Student: How does a nanobody grip a site made of β-strands and short loops, where exposed backbone lies among small polar, acidic and greasy side chains? The target is serine hydroxymethyltransferase from an unclassified Bosea, possibly just one domain of it.

Target sequence: MPDKQAIEIPVVRVASVEVSGDPTHDSLITFSTEADTDVVLRLPPTVVAELEALLARASLEQAKRLPKQ

Starting nanobody: EVQLLESGGGLVQPGGSLRLSCAASGRTSSIKRMGWFRQAPGKGREFVATIRWSGGTTYYGDSVKGRFTISRDNSKNTAYLQMNSLRAEDTAVYYCAATTEYPVYIDSADSYDYWGQGTQVTVSS

In silico complex, binder last:
């Protein structure tokens, strides 16, 4: 079987993060690109929690490599 | 300042269709989202649908998902609500709403700064 394809989309910024008042519903994260097309991710609540945790871990690992002041 | 004008409301039989329009004027280049809310007699305002002006992504209330479609026409600064398979419980005054900042809660009336005067939709035999 062929490997799962990856889509690499160069993004410029996070344009918005938008949620539902119902915590069981999806959230929307919009990224801008240099083209006329933006990218929207529709994230279930569990995926939002996973993303938050993974970003926090990555930030902590980066901080260990910065000079102390 | 943004002004909103709804049109297209009316009387329709169950199972019928209507299309609502909301024309925006004023500082329309500042609009980030437009949406529709509705209010039945004796009830609070209920979220119906919203569309992100840039990119056109949509979000729907659970009670209308699959039956209603929100869309927009950038050249006319107009949002539309196509309502299919109408039911008696869809009877309400429908309000167009807009915001000039990206809200945190896209389905909360408090997130929208500008409102139309409303258009009546009545679903009855």
């Amino acid at each position: 079987m062929p490997d799962k394809q990856a889509i690499e989309i160069p993004v410029v910024r996070v344009a918005s993060v938008e949620v539902s008042g119902d915590p069981t519903h999806d959230s929307l994260i919009t990224f801008s690109t240099e083209a006329d097309t933006d990218v929207v991710l529709r994230l279930p609540p569990t995926v939002v929690a996973e993303l938050e945790a993974l970003l926090a871990r990555a930030s902590l690992e980066q901080a260990k490599r910065l000079p102390k002041q | 300042e943004v002004q909103l004008l709804e049109s297209g409301g009316g009387l329709v039989q169950p199972g019928g269709s209507l299309r609502l329009s909301c024309a925006a004027s004023g500082r329309t280049s500042s609009i980030k989202r437009m949406g529709w809310f509705r209010q039945a007699p004796g009830k609070g305002r209920e979220f119906v649908a919203t569309i992100r002006w840039s990119g056109g992504t949509t979000y729907y209330g659970d009670s209308v998902k699959g039956r209603f479609t929100i869309s927009r026409d950038n050249s006319k600064n107009t949002a539309y609500l196509q309502m299919n398979s109408l039911r008696a419980e869809d009877t309400a005054v429908y309000y167009c709403a807009a915001t000039t900042e990206y809200p945190v809660y896209i389905d909360s009336a408090d997130s929208y700064d500008y409102w139309g005067q409303g258009t009546q939709v009545t679903v009855s035999s």

Tutor: It has to satisfy polar groups that give up water while fitting against the nonpolar ones. All structures and binding effects here are computed predictions, and none is an experimental finding. Numbering runs sequentially along each chain, with no antibody scheme.

Student: The starting design is the current lead, and substitutions are always in the binder. What is the verdict on Arg52Asn + Tyr105Asn?

Tutor: Predicted to be very detrimental. In the lead, Arg52 in CDR2 hydrogen-bonds to target Ser16 and rests against Thr30, while Tyr105 in CDR3 covers target Val19, Ser20 and Gly21. Asparagine has less reach and less nonpolar surface than either, which may matter, but the variant has no reliable pose to examine.

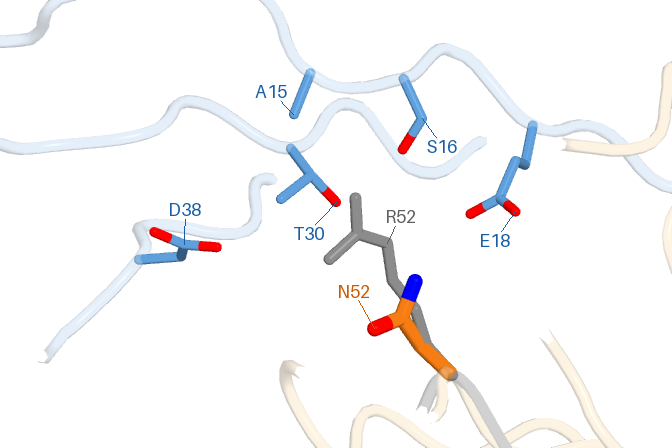
Arg52Asn is overlaid on the earlier pose near target Ser16, Glu18 and Thr30, with the old side chain gray, the new one orange and target residues blue. These views use one predicted model apiece and draw its polar contacts as dashes; the text counts only contacts that most of the models share.

Student: Is Val104Pro + Tyr105Lys + Asp107Asn harmful or helpful?

Tutor: Very harmful, according to the predictions. In CDR3, Val104 makes a backbone hydrogen bond with target Val19, and Asp107 bonds to target Ser20 and the Gly21 backbone. Proline could distort that pairing, and the other substitutions make the loop more positive. With no dependable binding geometry, these remain guesses.

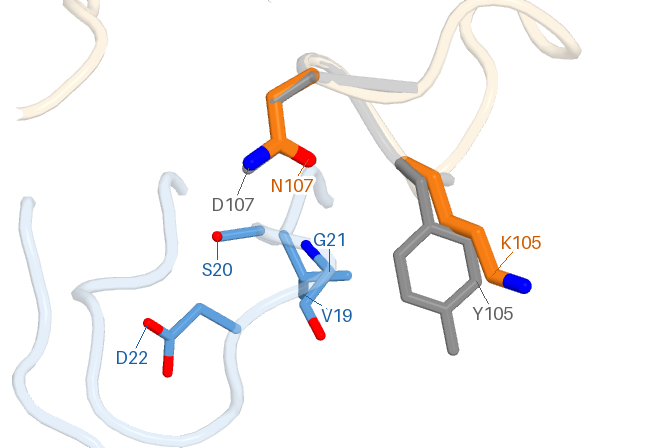
Asp107Asn and Tyr105Lys are overlaid on the earlier pose beside target Val19, Ser20, Gly21 and Asp22.

Student: With Tyr59Asn + Tyr105Gly + Asp107Phe, would the complex be more or less stable?

Tutor: Much less stable in the model. Tyr59 in CDR2 lies against target Ser20 and His25, hydrogen-bonding to the histidine. This design removes both tyrosine rings and puts a bulky hydrophobe where Asp107 makes polar contacts. Its placement is uncertain, and the blame cannot be divided.

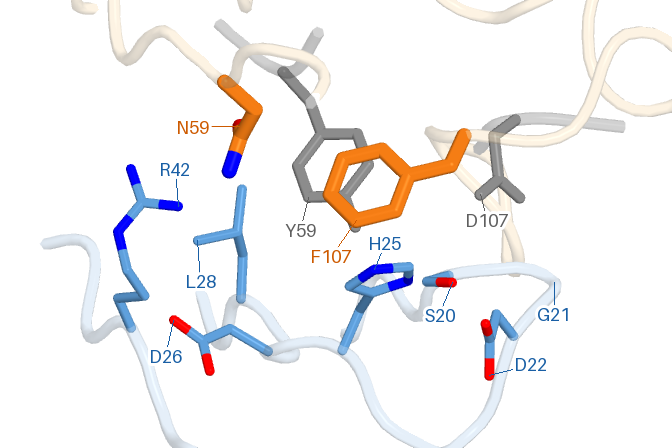
Tyr59Asn and Asp107Phe are shown with target Ser20, Gly21, His25 and Asp26.

Student: How does Val104Thr + Ile106Leu change binding?

Tutor: It boosts predicted binding, and this design becomes the current lead. Both CDR3 positions keep their backbone hydrogen bonds with target Val19. Ile106 touches target Glu18, whereas Leu106 also reaches Leu28, and binder Tyr59 trades contact with target Ser20 for Leu28. A better nonpolar cluster there is a plausible reason, though neither substitution can be credited alone.

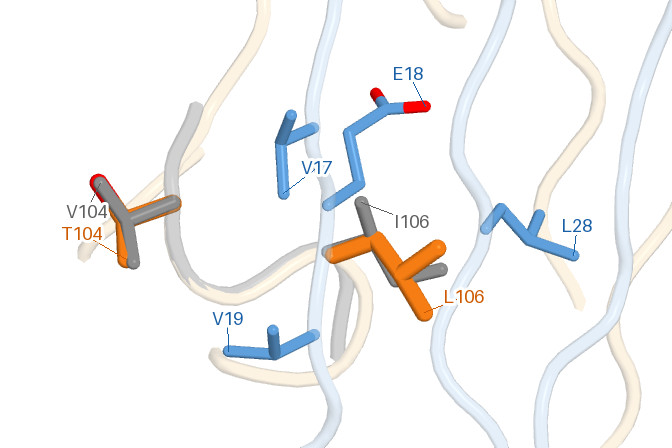
Ile106Leu and Val104Thr are shown with target Val17, Glu18, Val19 and Leu28.

Student: And the verdict on Tyr102Phe?

Tutor: Beneficial in the prediction, so it joins the current lead. This CDR3 ring sits against target Ser16 with or without its hydroxyl. Elsewhere, Arg33 in CDR1 adds close packing to its salt bridge with target Glu18. The contacts offer little more explanation.

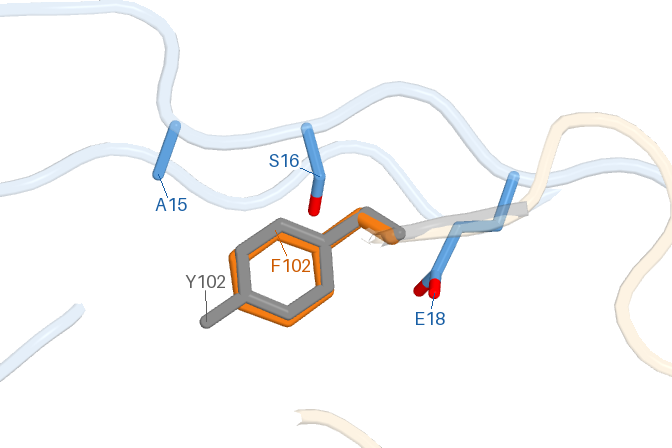
Tyr102Phe is shown with target Ala15, Ser16 and Glu18.

Student: Does Tyr59Asn + Pro103Met + Tyr105Met harm or help?

Tutor: It is predicted to do great harm. In the current lead, Tyr59 contacts target Asp26 and Leu28 and hydrogen-bonds to the Asp26 backbone. Pro103 only grazes target Val17 and Glu18, but may stiffen CDR3. Trading these rings and that of Tyr105 for shorter or floppier side chains could cost both fit and rigidity, although no convincing pose emerges to check.

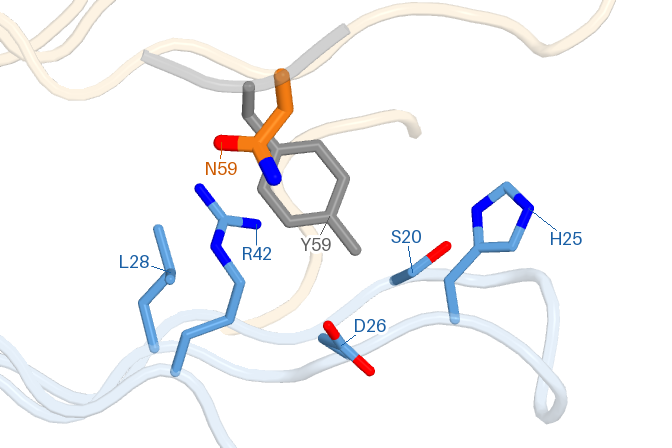
Tyr59Asn is shown with target His25, Asp26 and Leu28.

Student: Would Phe102Asp + Leu106Met + Asp107Ser make the complex more or less stable?

Tutor: Far less stable, the model suggests. The design swaps the ring beside target Ser16 for a negative charge, perhaps uncomfortably near Glu18. It also replaces the leucine touching target Leu28 and the carboxylate at the target's Ser20–Gly21 loop. Any of these could contribute, and the new contacts cannot be established.

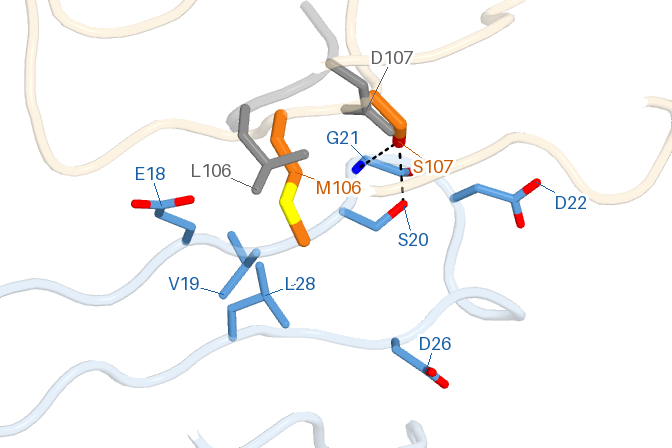
Leu106Met and Asp107Ser are shown with target Glu18, Ser20, Gly21 and Leu28.

Student: What does Phe102Tyr + Thr104Leu + Leu106Val do to binding?

Tutor: It erodes predicted binding. The backbone bonds to target Val19 survive, Leu104 adds packing there, and Tyr102 touches target Glu18 as well as Ser16. But the shorter Val106 misses target Leu28, binder Arg52 leaves target Ser16 and Thr30 for Val40, and binder Arg33 loses its packing against Glu18. I infer that the new contacts do not repay those lost.

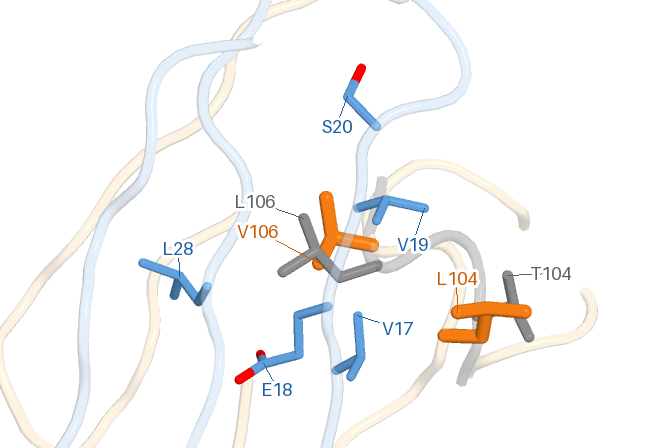
Leu106Val and Thr104Leu are shown with target Glu18, Val19 and Leu28.

Student: What is the verdict on Tyr105Leu?

Tutor: About neutral in the model, so the lead keeps tyrosine. Leucine only brushes target Val19, Ser20 and Gly21, which the ring covers, and binder Arg33 loses its packing against target Glu18. That broad aromatic contact seems to be worth less than it looks.

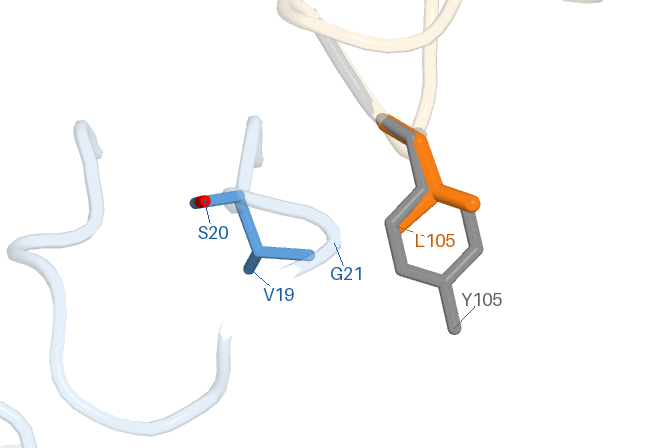
Tyr105Leu is shown with target Val19, Ser20 and Gly21.

Student: Is Thr104Ser helpful or harmful?

Tutor: Harmful, going by the prediction. Both residues make the backbone bond with target Val19, so the contacts do not explain it. Threonine's β-branch favors an extended backbone, and losing the methyl group may leave this stretch less ready to pair with a strand.

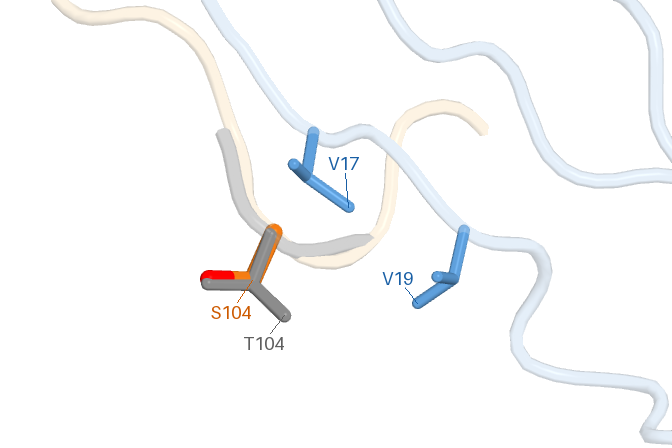
Thr104Ser is shown with target Val17 and Val19.

Student: If Arg33Met + Tyr59Phe went in, would stability rise or fall?

Tutor: The computed stability falls sharply. Methionine cannot make the salt bridge from Arg33 to target Glu18, and phenylalanine lacks the hydroxyl that Tyr59 offers the target's Asp26 backbone. Keeping similar bulk without the polar groups appears insufficient, though the pose is unresolved and either loss might dominate.

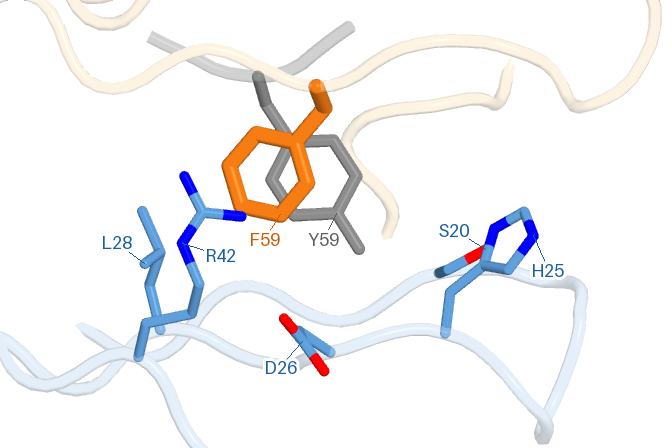
Tyr59Phe is shown with target His25, Asp26 and Leu28.

Student: Briefly, how does Asp107Gly affect binding?

Tutor: It severely weakens predicted binding. Asp107 nestles against target Ser20 and hydrogen-bonds to it and to the Gly21 backbone. Glycine removes that side chain and adds flexibility, and the model no longer settles on a pose. As this substitution stands alone, it points to the aspartate as an anchor.

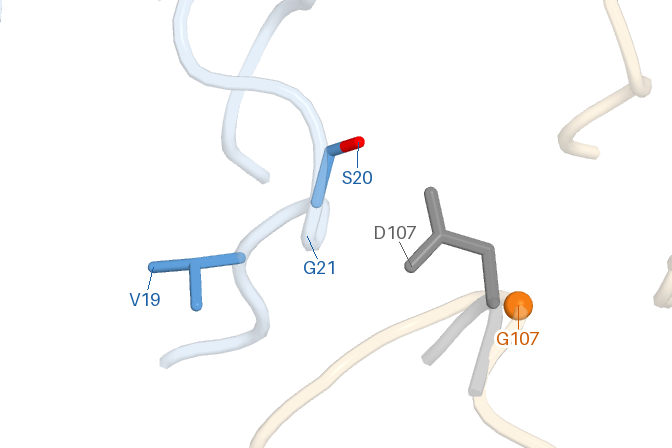
Asp107Gly is shown with target Val19, Ser20 and Gly21.

Student: Your verdict on Tyr105His?

Tutor: Detrimental, as modelled. Histidine retains contact with target Val19 but loses Ser20 and Gly21. Leucine gives up close contact too without a clear penalty, so lost coverage cannot be the whole story. Histidine's more polar ring may simply suit this spot less well.

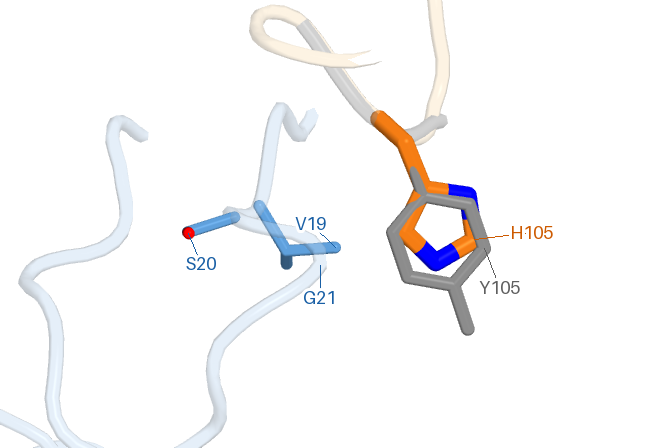
Tyr105His is shown with target Val19, Ser20 and Gly21.

Student: Would Arg33Ile + Arg52Lys be harmful or helpful?

Tutor: It is expected to be very harmful. In the current lead both arginines form salt bridges with target Glu18, and Arg52 also hydrogen-bonds to target Ser16 and Thr30. Isoleucine has no charge, and lysine lacks the flat guanidinium that can serve several partners at once. A disrupted network is plausible, but there is no trustworthy pose to confirm it.

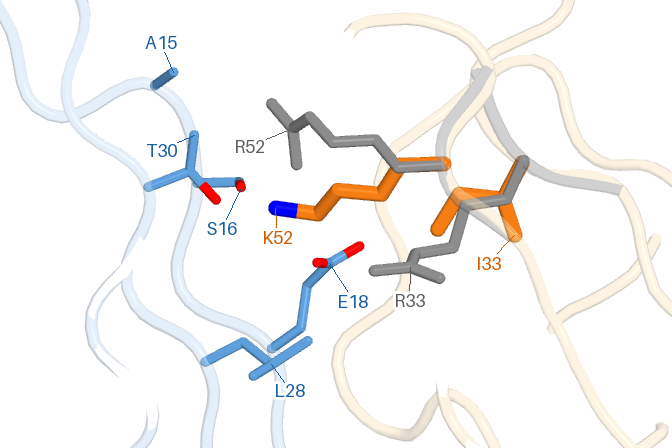
Arg52Lys and Arg33Ile are overlaid on the earlier pose near target Ser16, Glu18 and Thr30.

Student: Would the complex be more or less stable with Asp107Glu?

Tutor: Much less stable, by prediction. The charge is unchanged, yet the design cannot be placed with confidence. An extra methylene probably carries the carboxylate past the spot where aspartate meets target Ser20 and Gly21. Together with the glycine result, this suggests that exact reach matters.

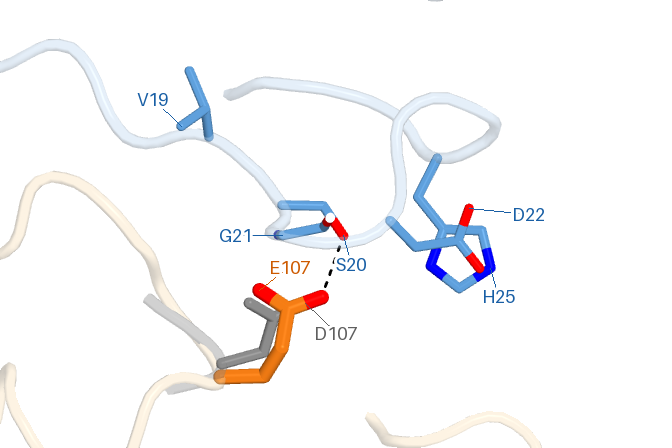
Asp107Glu is shown with target Ser20, Gly21 and Asp22.

Student: How does Phe102Tyr + Tyr105Ile + Ser108Ala change binding?

Tutor: It boosts modelled binding, and the design becomes the current lead. Tyr102 keeps the contact with target Ser16, while Ile105 only skims target Val19, Ser20 and Gly21. Neither serine nor alanine at CDR3 position 108 touches the target steadily, and binder Arg52 loses its hydrogen bond to target Thr30. The contacts do not explain the gain. Isoleucine might favor the strand-like shape of CDR3, but its effect is not isolated.

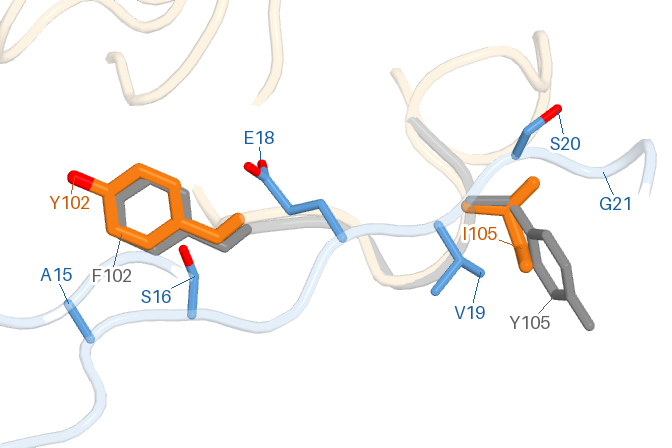
Tyr105Ile and Phe102Tyr are shown with target Ser16, Val19, Ser20 and Gly21.

Student: Which design comes out best overall?

Tutor: That last one, which carries Val104Thr + Tyr105Ile + Ile106Leu + Ser108Ala, with position 102 back to tyrosine. It is predicted to bind far better than the start, with moderate confidence in the interface.

Final nanobody: EVQLLESGGGLVQPGGSLRLSCAASGRTSSIKRMGWFRQAPGKGREFVATIRWSGGTTYYGDSVKGRFTISRDNSKNTAYLQMNSLRAEDTAVYYCAATTEYPTILDAADSYDYWGQGTQVTVSS

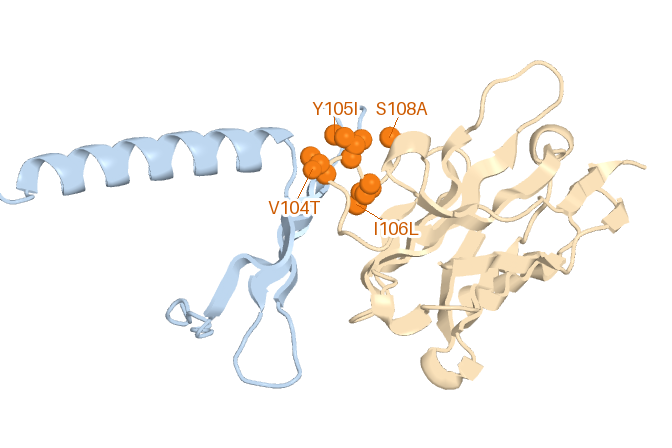
The final complex is shown with the target pale blue, the binder pale orange and the side chains that differ from the start as orange spheres.

Student: So what does this target want from a binder?

Tutor: The predictions favor a CDR3 that pairs its backbone with target Val19 through positions 104 and 106. Threonine does better than serine at 104, and leucine at 106 reaches target Leu28. Asp107 has the clearest support, with a short carboxylate fitted to target Ser20 and Gly21. Position 102 takes either aromatic ring against target Ser16, while 105 accepts tyrosine, leucine or, in combination, isoleucine.

Around that core, the predictions favor keeping Arg33 and Arg52 at target Glu18, and Tyr59 at target Asp26 and Leu28, although those binder residues are only ever changed alongside others. Binder Thr58 and Asp62 add hydrogen bonds to target Arg42 and His25, but their importance is untested. The changes to avoid are removing or lengthening the side chain of Asp107, putting serine at 104 or histidine at 105, and, more tentatively, stripping away the arginines or the Tyr59 hydroxyl.